# Substitutions in a minibinder against ribosomal-protein-alanine N-acetyltransferase

A tyrosine on a strand of the target meets aliphatic, aromatic and backbone groups of the starting binder, in a site that mixes aromatic rings with acidic side chains. The target is ribosomal-protein-alanine N-acetyltransferase from Eubacteriales, and the binder is a 90-residue minibinder.

Target sequence: MNIRTLNTGELNLLFQLFDYNDPDEMIAENTVDINERKIDIFGLFQEDRLIGEIRAAYVHNDERHAVRNKRVYLFAFRIHKDFQGRGYGQFLLNEVISTLSQKGYSEFTIGVEDDNETAVHIYSKLGFTQLVGKISEEYQGDSYEYGLYLRA

Starting design: MEPRVIFRLSDPENSRLLSERREGRFLIYEVEIRKRGETYRFAFAFDLDTGRLTPASEDVAAARAKLARLGIRVKLYEKHTGGFFIVVSL

The two are predicted to dock like this:
């Protein structure tokens, strides 16, 4: 197992996790954000196969999510279906936090829906114990809600 | 961690979810929609393995054309929390 960031020339590897509705838009948006140093996309690799990802945002309009040089917002956390339930998600999350902590980040946030009791419990065991906000995520006038939890 | 799927009807006064069931790798959503004085039924299959959403119909192209003619849009978003957010808009 190997964990590393994806460069902008590798964003098509994300298609190994699932099909995207608009793959060109996904690539274009993430290319801009990576080039502007706003995010990193961390991949979990089994040999050359991408089997998981988690993204880190270093800047955000809402300071509850991220604070430059201090708090990182972790999002878009996904494990390929065939690898779920085997501890790979916890491995990926812990290694990314360790890597970013070595770079000087002291705080981490992650979002989870209130009714996802299993994930809330897992994140709590991993130190995400402080609810810092209820967030409405909007998509073209449609929205869903999640709790934003802090690990400090 | 297993992806969570949220299925939402944007106009609950003119639509309702008739059923939600799991058939193997698929989540099947059946909806009833009222538009222009008539009642329509549609079914959608979400493939948990691929993340692909399609009408659950013997003739997918006809189902898509009917949705388009009625101005019914089905949107799929990738959530920041992981998983998917599906919205049926009238």

That tyrosine is target Y144. Each variant is built on, and compared with, the running best, which is initially the starting design. All structures and outcomes here are computed predictions, and none comes from an experiment.

## 1. L76->A and Y77->L

Both substitutions lie in binder strand 6, where the L76 backbone hydrogen-bonds to target N21, and Y77 rests against target Y139 and hydrogen-bonds to its backbone.

Predicted affinity is much lower, and the binder cannot be placed reliably. Leucine has neither the ring nor the hydroxyl of tyrosine, a plausible cause, although the shortening at position 76 may contribute.

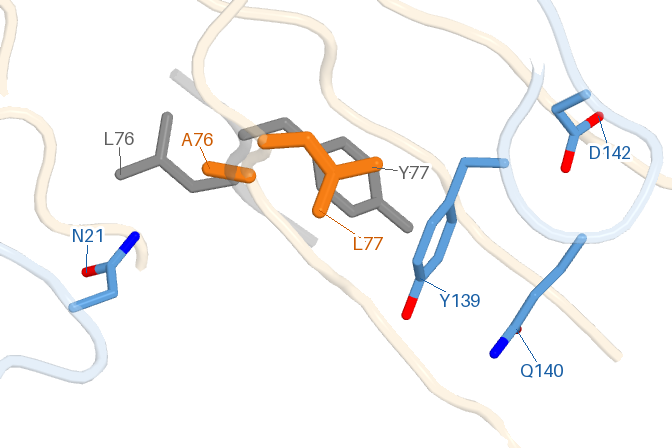
Y77->L and L76->A near target N21, Y139, Q140 and D142, with old side chains gray, new ones orange and target residues blue. Dashes in these pictures mark polar contacts in a single prediction; the description keeps to bonds found in a majority of the models.

## 2. L76->S and E78->V

Binder L76 reaches target N21 through its backbone. Binder E78 lies against target F18 and Y20, forms a salt bridge with R78 and makes a backbone hydrogen bond to Y139.

This variant is predicted to bind far more weakly. No dependable complex emerges. Valine cannot keep the salt bridge, and serine may support the strand less well than leucine.

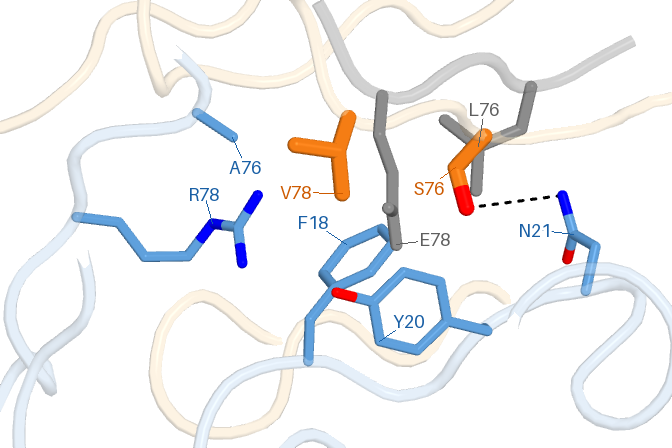
E78->V and L76->S beside target F18, Y20, N21 and R78.

## 3. L48->Y and H80->L

Binder loop residue L48 only grazes target K81. In another binder loop, H80 contacts target F75 and E137, hydrogen-bonds to Y73, and uses its backbone to bond with A76 and Y144.

The pair underperforms in silico. Y48 remains peripheral, while L80 keeps the packing and backbone bonds but loses the bond to Y73. Binder I6 and F85 also lose their packing against target Y144 and Y139, respectively. A nonpolar side chain may be a poor match for the polar groups around position 80.

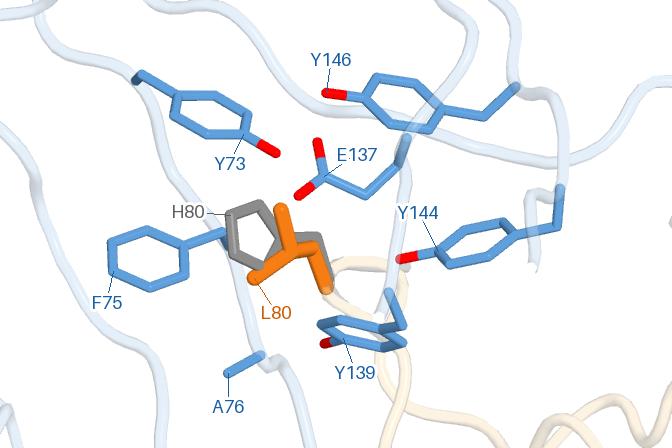
H80->L among target Y73, F75, A76, E137 and Y144.

## 4. R4->Y, R8->F and R52->H

Binder loop residue R4 touches target D115 and N116, forming a salt bridge with D115 and a hydrogen bond to its backbone. R8, in binder strand 1, bonds to the target S143 backbone, and R52, in strand 5, pairs with target D19.

Predicted affinity is higher, and this variant becomes the running best. Y4 lies across target E113, D115 and N116, F8 brushes D142, and H52 hydrogen-bonds to D19. Binder K75 and Y77 gain hydrogen bonds to target Q140, while several salt bridges and the bond from binder H80 to target Y73 disappear. Broader packing by the tyrosine may outweigh these losses, but no substitution is tested alone.

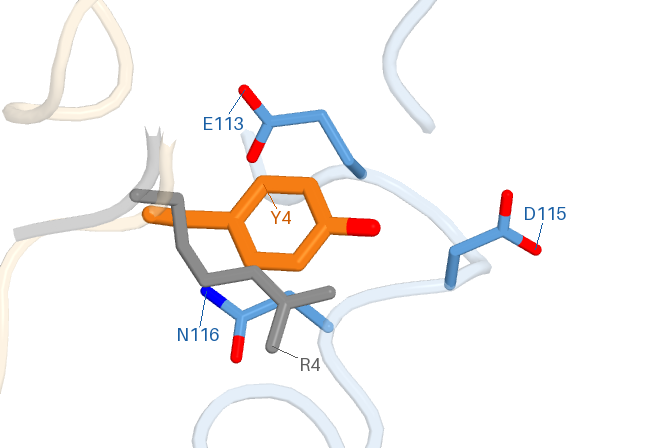
R4->Y next to target E113, D115 and N116.

## 5. I6->E, E78->M and V87->A

On the binder's strands, I6 contacts target Y144 and V87 contacts target D142. Binder E78 now touches target F18 and keeps its backbone bond to Y139.

The result is expected to be a weaker binder. E6 and A87 scarcely reach their partners, and the bonds to target Q140 are gone. M78 lies against target F18, Y20 and R78 but lacks the backbone bond. These losses seem to outweigh the salt bridges recovered elsewhere.

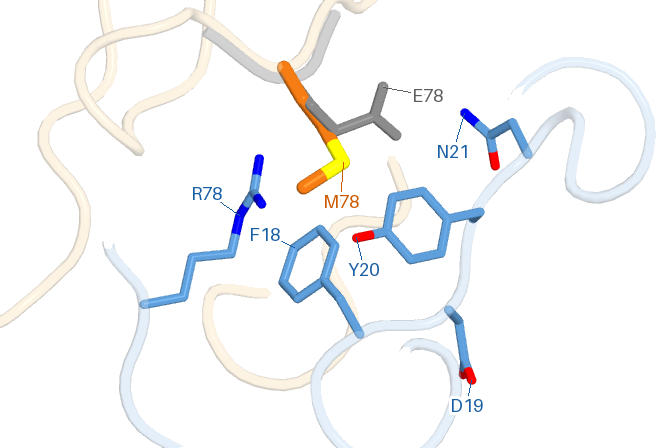
E78->M with target F18, Y20 and R78.

## 6. Y4->N, L76->V and F85->L

Binder Y4 covers target E113, D115 and N116, while L76 now hardly meets target N21. F85, in binder strand 7, spans target Y139, D142, S143 and Y144.

Together the substitutions are predicted to be very harmful, leaving no credible binding mode. Exchanging both rings for smaller side chains probably removes packing at separate parts of the site.

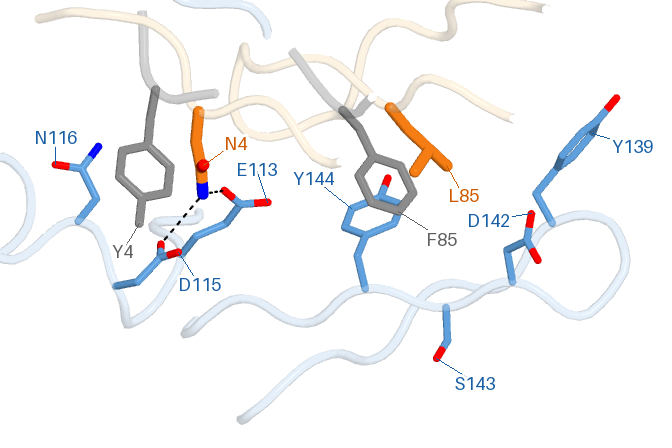
Y4->N and F85->L near target E113, D115, N116, Y139 and Y144.

## 7. H80->Y, F84->M and S89->A

Binder H80 sits against target F75 and hydrogen-bonds with A76, E137 and Y144. In binder strand 7, F84 contacts target F18, and S89 skims target D142.

This variant underperforms by a wide margin in silico, and its placement is uncertain. Tyrosine may be too bulky for position 80, and methionine gives up an aromatic pairing with F18.

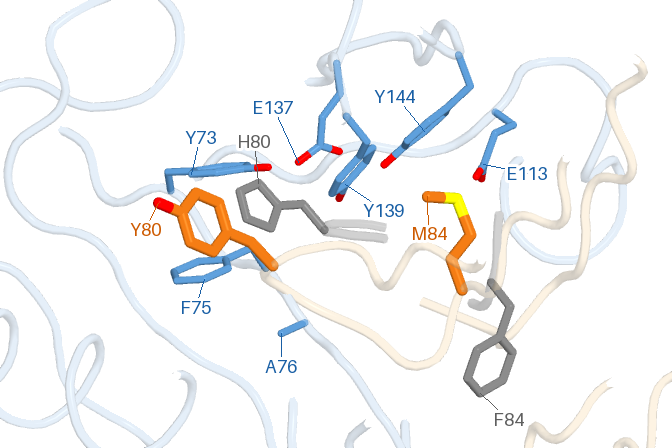
H80->Y and F84->M laid onto the earlier design's pose, near target Y73, F75, A76 and E137.

## 8. Y4->N, K75->R and Y77->W

Binder Y4 rests on the target loop around D115. Binder K75 and Y77 both hydrogen-bond to target Q140, and Y77 also leans on target Y139.

Much weaker binding is predicted, with no trustworthy arrangement of the chains. Asparagine offers less surface than tyrosine, and the larger residues at 75 and 77 may not fit beside Q140.

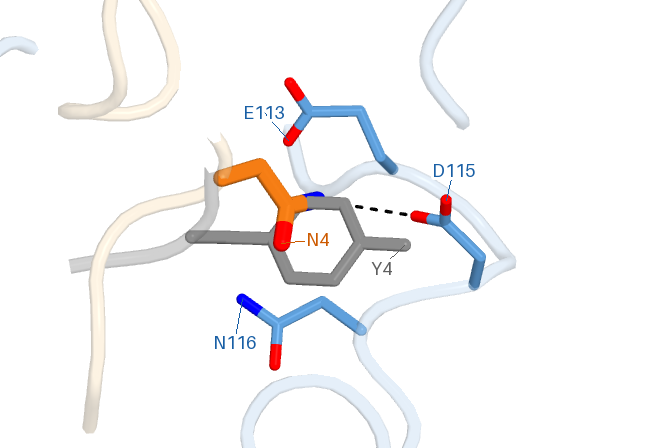
Y4->N beside target E113, D115 and N116.

## 9. L76->P, H80->F and F85->Y

Binder L76 is at the fringe of target N21. Binder H80 hydrogen-bonds to target E137, and F85 lies over target Y139 and D142 through Y144.

Predicted affinity is far lower, and the contacts cannot be assigned. Proline lacks the amide hydrogen used in strand pairing, and the phenylalanine side chain cannot hydrogen-bond to E137. Either could be responsible, as could the added hydroxyl at 85.

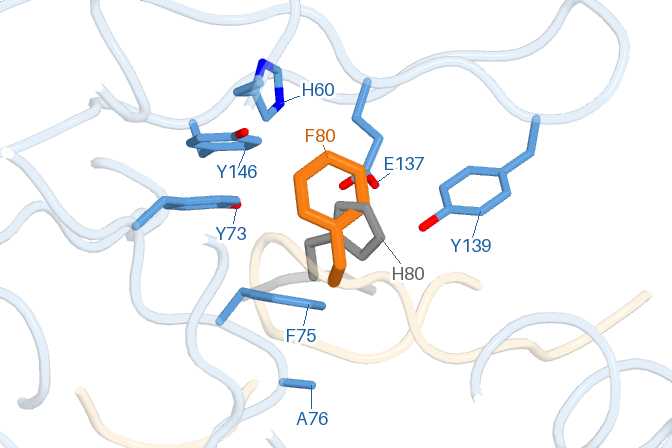
H80->F superimposed on the earlier design's pose, among target Y73, F75, E137 and Y139.

## 10. M1->D and F85->L

The binder's N-terminal M1 nestles against target F77, A119 and Y123, and its F85 covers the patch around target Y144.

This variant is expected to be a much weaker binder. It adopts no well-defined position. Aspartate brings charge to a largely nonpolar patch, and leucine probably covers less of the target than the ring does.

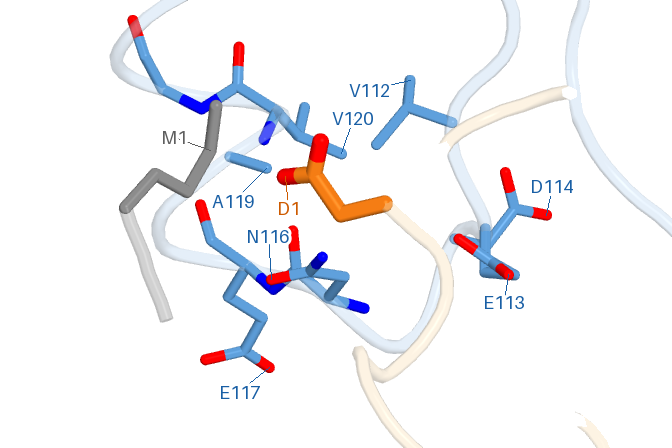
M1->D laid onto the earlier design's pose, near target N116, E117 and A119.

## 11. H52->R and H80->S

Binder H52 touches and hydrogen-bonds to target D19. Binder H80 fits against target F75 and E137, with hydrogen bonds to A76, E137 and Y144.

The variant is predicted to bind more tightly and becomes the running best, carrying Y4 and F8 forward. The restored R52 rests against D19. S80 gives up the ring's packing but still bonds to A76, E137 and Y144, and adds a backbone bond to target Y139. Binder T50, K75 and Y77 regain polar contacts with target D19, D142 and Y139, respectively, as the bonds to Q140 lapse. A small polar residue may seat the loop better, though R52 may share the credit.

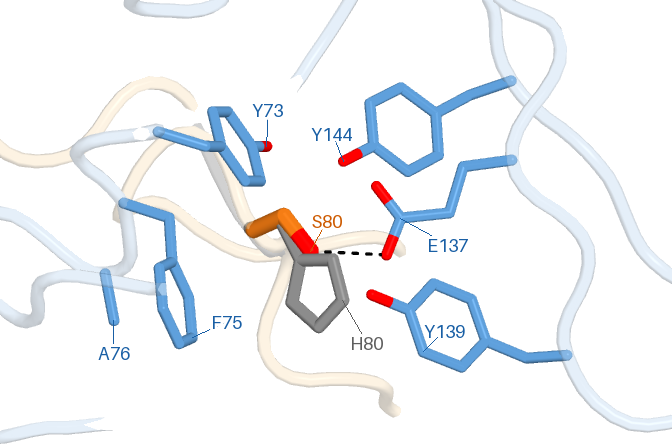
H80->S with target F75, A76, E137, Y139 and Y144.

## 12. R52->M and F84->Q

Binder R52 and F84 contact the neighboring target loop residues D19 and F18, respectively.

The pair is predicted to be strongly harmful. M52 nearly loses touch with D19, while Q84 still meets F18. The backbone bonds from binder T50 to D19 and from S80 to target Y139 vanish, although some contacts form elsewhere. Removing a positive charge beside aspartate and setting a polar amide against phenylalanine are both plausible costs.

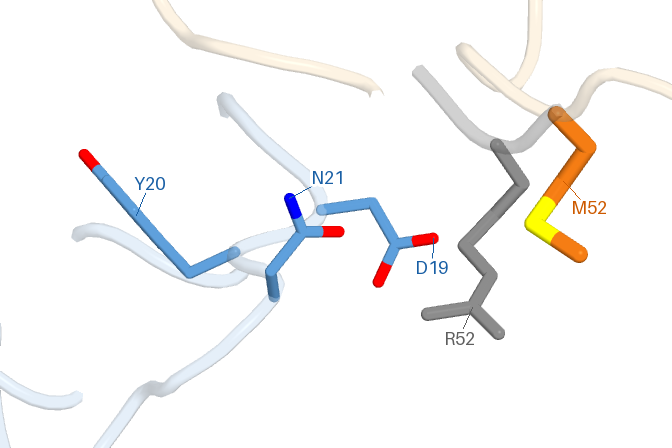
R52->M next to target D19, Y20 and N21.

## 13. T50->N, G82->W and F85->H

Binder loop residue T50 shares a backbone hydrogen bond with target D19. In binder strand 7, G82 lightly meets target A76, F77 and R78, and F85 covers target D142, S143 and Y144.

Predicted affinity is much lower, with no reliable model of the complex. Tryptophan may find no room where glycine sits, and histidine makes position 85 more polar.

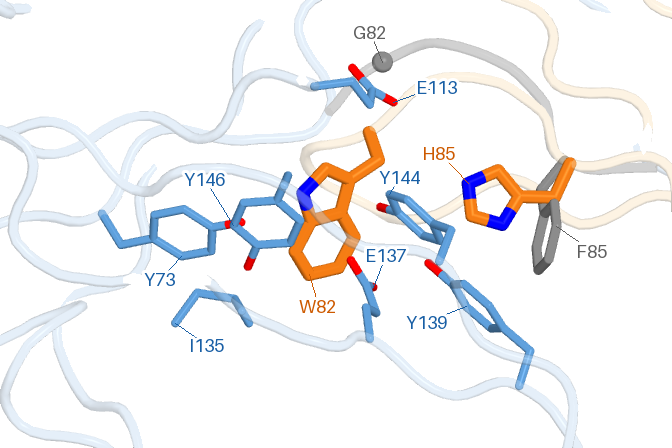
F85->H and G82->W overlaid on the earlier design's pose, with target Y73, E137, Y139 and Y144.

## 14. M1->S, Y4->K and S80->F

Binder M1 now contacts target I122, and Y4 lies on target E113, D115 and N116. Binder S80 hydrogen-bonds with target A76, E137, Y139 and Y144.

In silico, the variant underperforms severely, and its binding mode is unresolved. Every variant with phenylalanine or tyrosine at 80 fares this way, which suggests crowding, although each carries other substitutions.

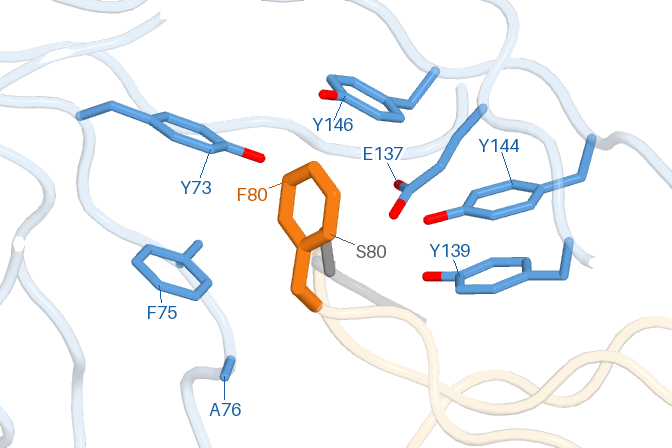
S80->F laid onto the earlier design's pose, among target Y73, F75, A76 and E137.

## 15. S80->H and F84->Y

The hydroxyl of binder S80 bonds to target E137, and the ring of binder F84 meets target F18.

Binding is predicted to be far weaker. H80 recovers its packing against target F75 and E137, and Y84 still touches F18. However, binder positions 77 and 80 lose hydrogen bonds to target Y139, T50 loses its bond to target D19, and K75 its salt bridge to target D142. This reverses the contact gains of variant 11 and points to a preference for serine, though the hydroxyl at 84 may also be costly.

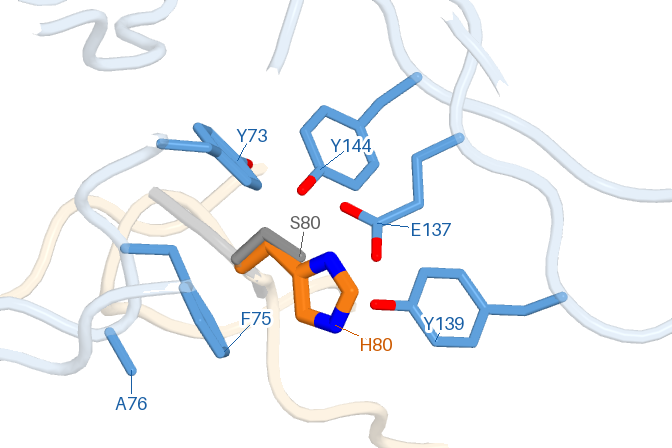
S80->H beside target F75, A76, E137, Y139 and Y144.

## 16. Y4->R, Y77->H and F85->L

Binder Y4 covers the target loop around D115. Binder Y77 touches and hydrogen-bonds to target Y139 and D142, and F85 spans target D142 through Y144.

A much weaker binder is expected. R4 touches target E113 and forms a salt bridge with D115, H77 bonds to D142 but not Y139, and L85 reaches only Y144. Binder E78 and S80 also lose their backbone bonds to Y139. The new charge pairing apparently cannot offset reduced packing and hydrogen bonding.

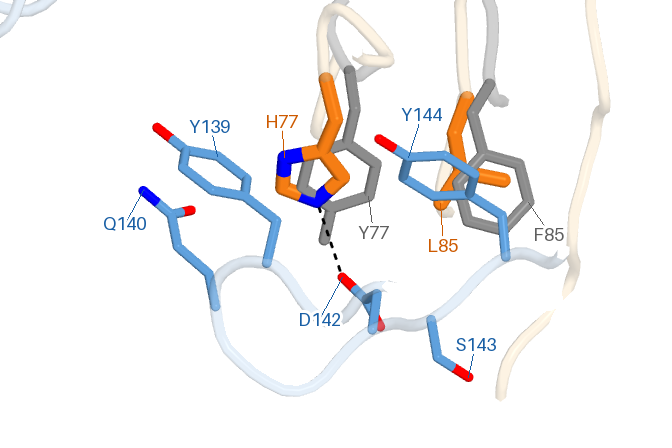
Y77->H and F85->L near target Y139, Q140, D142, S143 and Y144.

## 17. I6->R and Y77->F

Binder I6 rests against target Y144, and the hydroxyl of binder Y77 bonds to target D142 and the Y139 backbone.

These substitutions are predicted to be very harmful. R6 leaves Y144 for salt bridges with target E113 and D115, while F77 lies against target Y139 and Q140 without either hydrogen bond. The missing hydroxyl, the lost nonpolar contact at position 6, or both probably account for the drop.

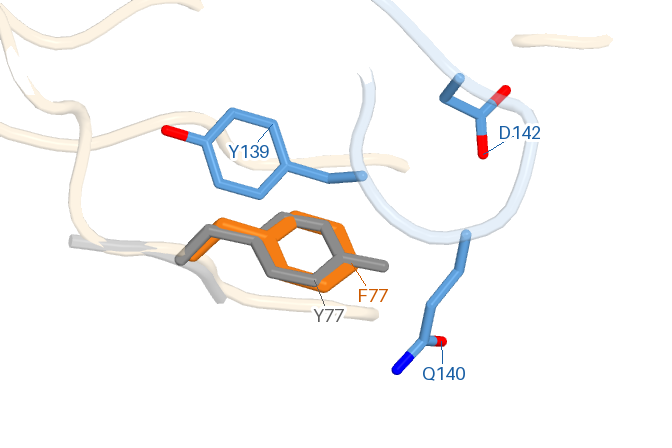
Y77->F with target Y139, Q140 and D142.

## The final design and what the target favors

Variant 11 is the overall best. It differs from the start by R4->Y, R8->F and H80->S, has a confidently modelled interface, and is predicted to bind much more tightly than the starting design.

Final design: MEPYVIFFLSDPENSRLLSERREGRFLIYEVEIRKRGETYRFAFAFDLDTGRLTPASEDVAAARAKLARLGIRVKLYEKSTGGFFIVVSL

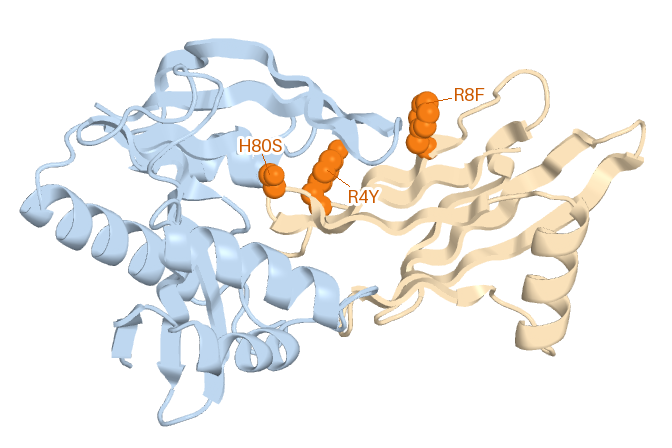
The final complex, with the target pale blue, the binder pale orange and side chains that differ from the start shown as orange spheres.

The predictions favor an interface carried by binder residues 75 to 85, although the preferences at single positions are inferred from combined substitutions. Tyrosine at 77 supplies both a ring and a hydroxyl to target Y139 and D142. A small polar residue at 80 bonds to target E137 while its backbone engages A76, Y139 and Y144. Phenylalanines at 84 and 85 cover target F18 and the Y144 patch, and glutamate at 78 lies against target Y20. Lysines at 75 and 79 pair with target D142 and E113, and binder T81 also bonds to E113, though positions 79 and 81 are never varied.

Around this segment, the favored binder has tyrosine at 4, nonpolar side chains at 1, 6 and 87, and arginine at 52 beside target D19. Binder F8 makes little direct contact. The predictions argue against bulk at 80 or 82, against replacing L76 or the aromatic residues at 77, 84 and 85, and against trading packing and hydrogen bonds for extra salt bridges, even on this acidic surface.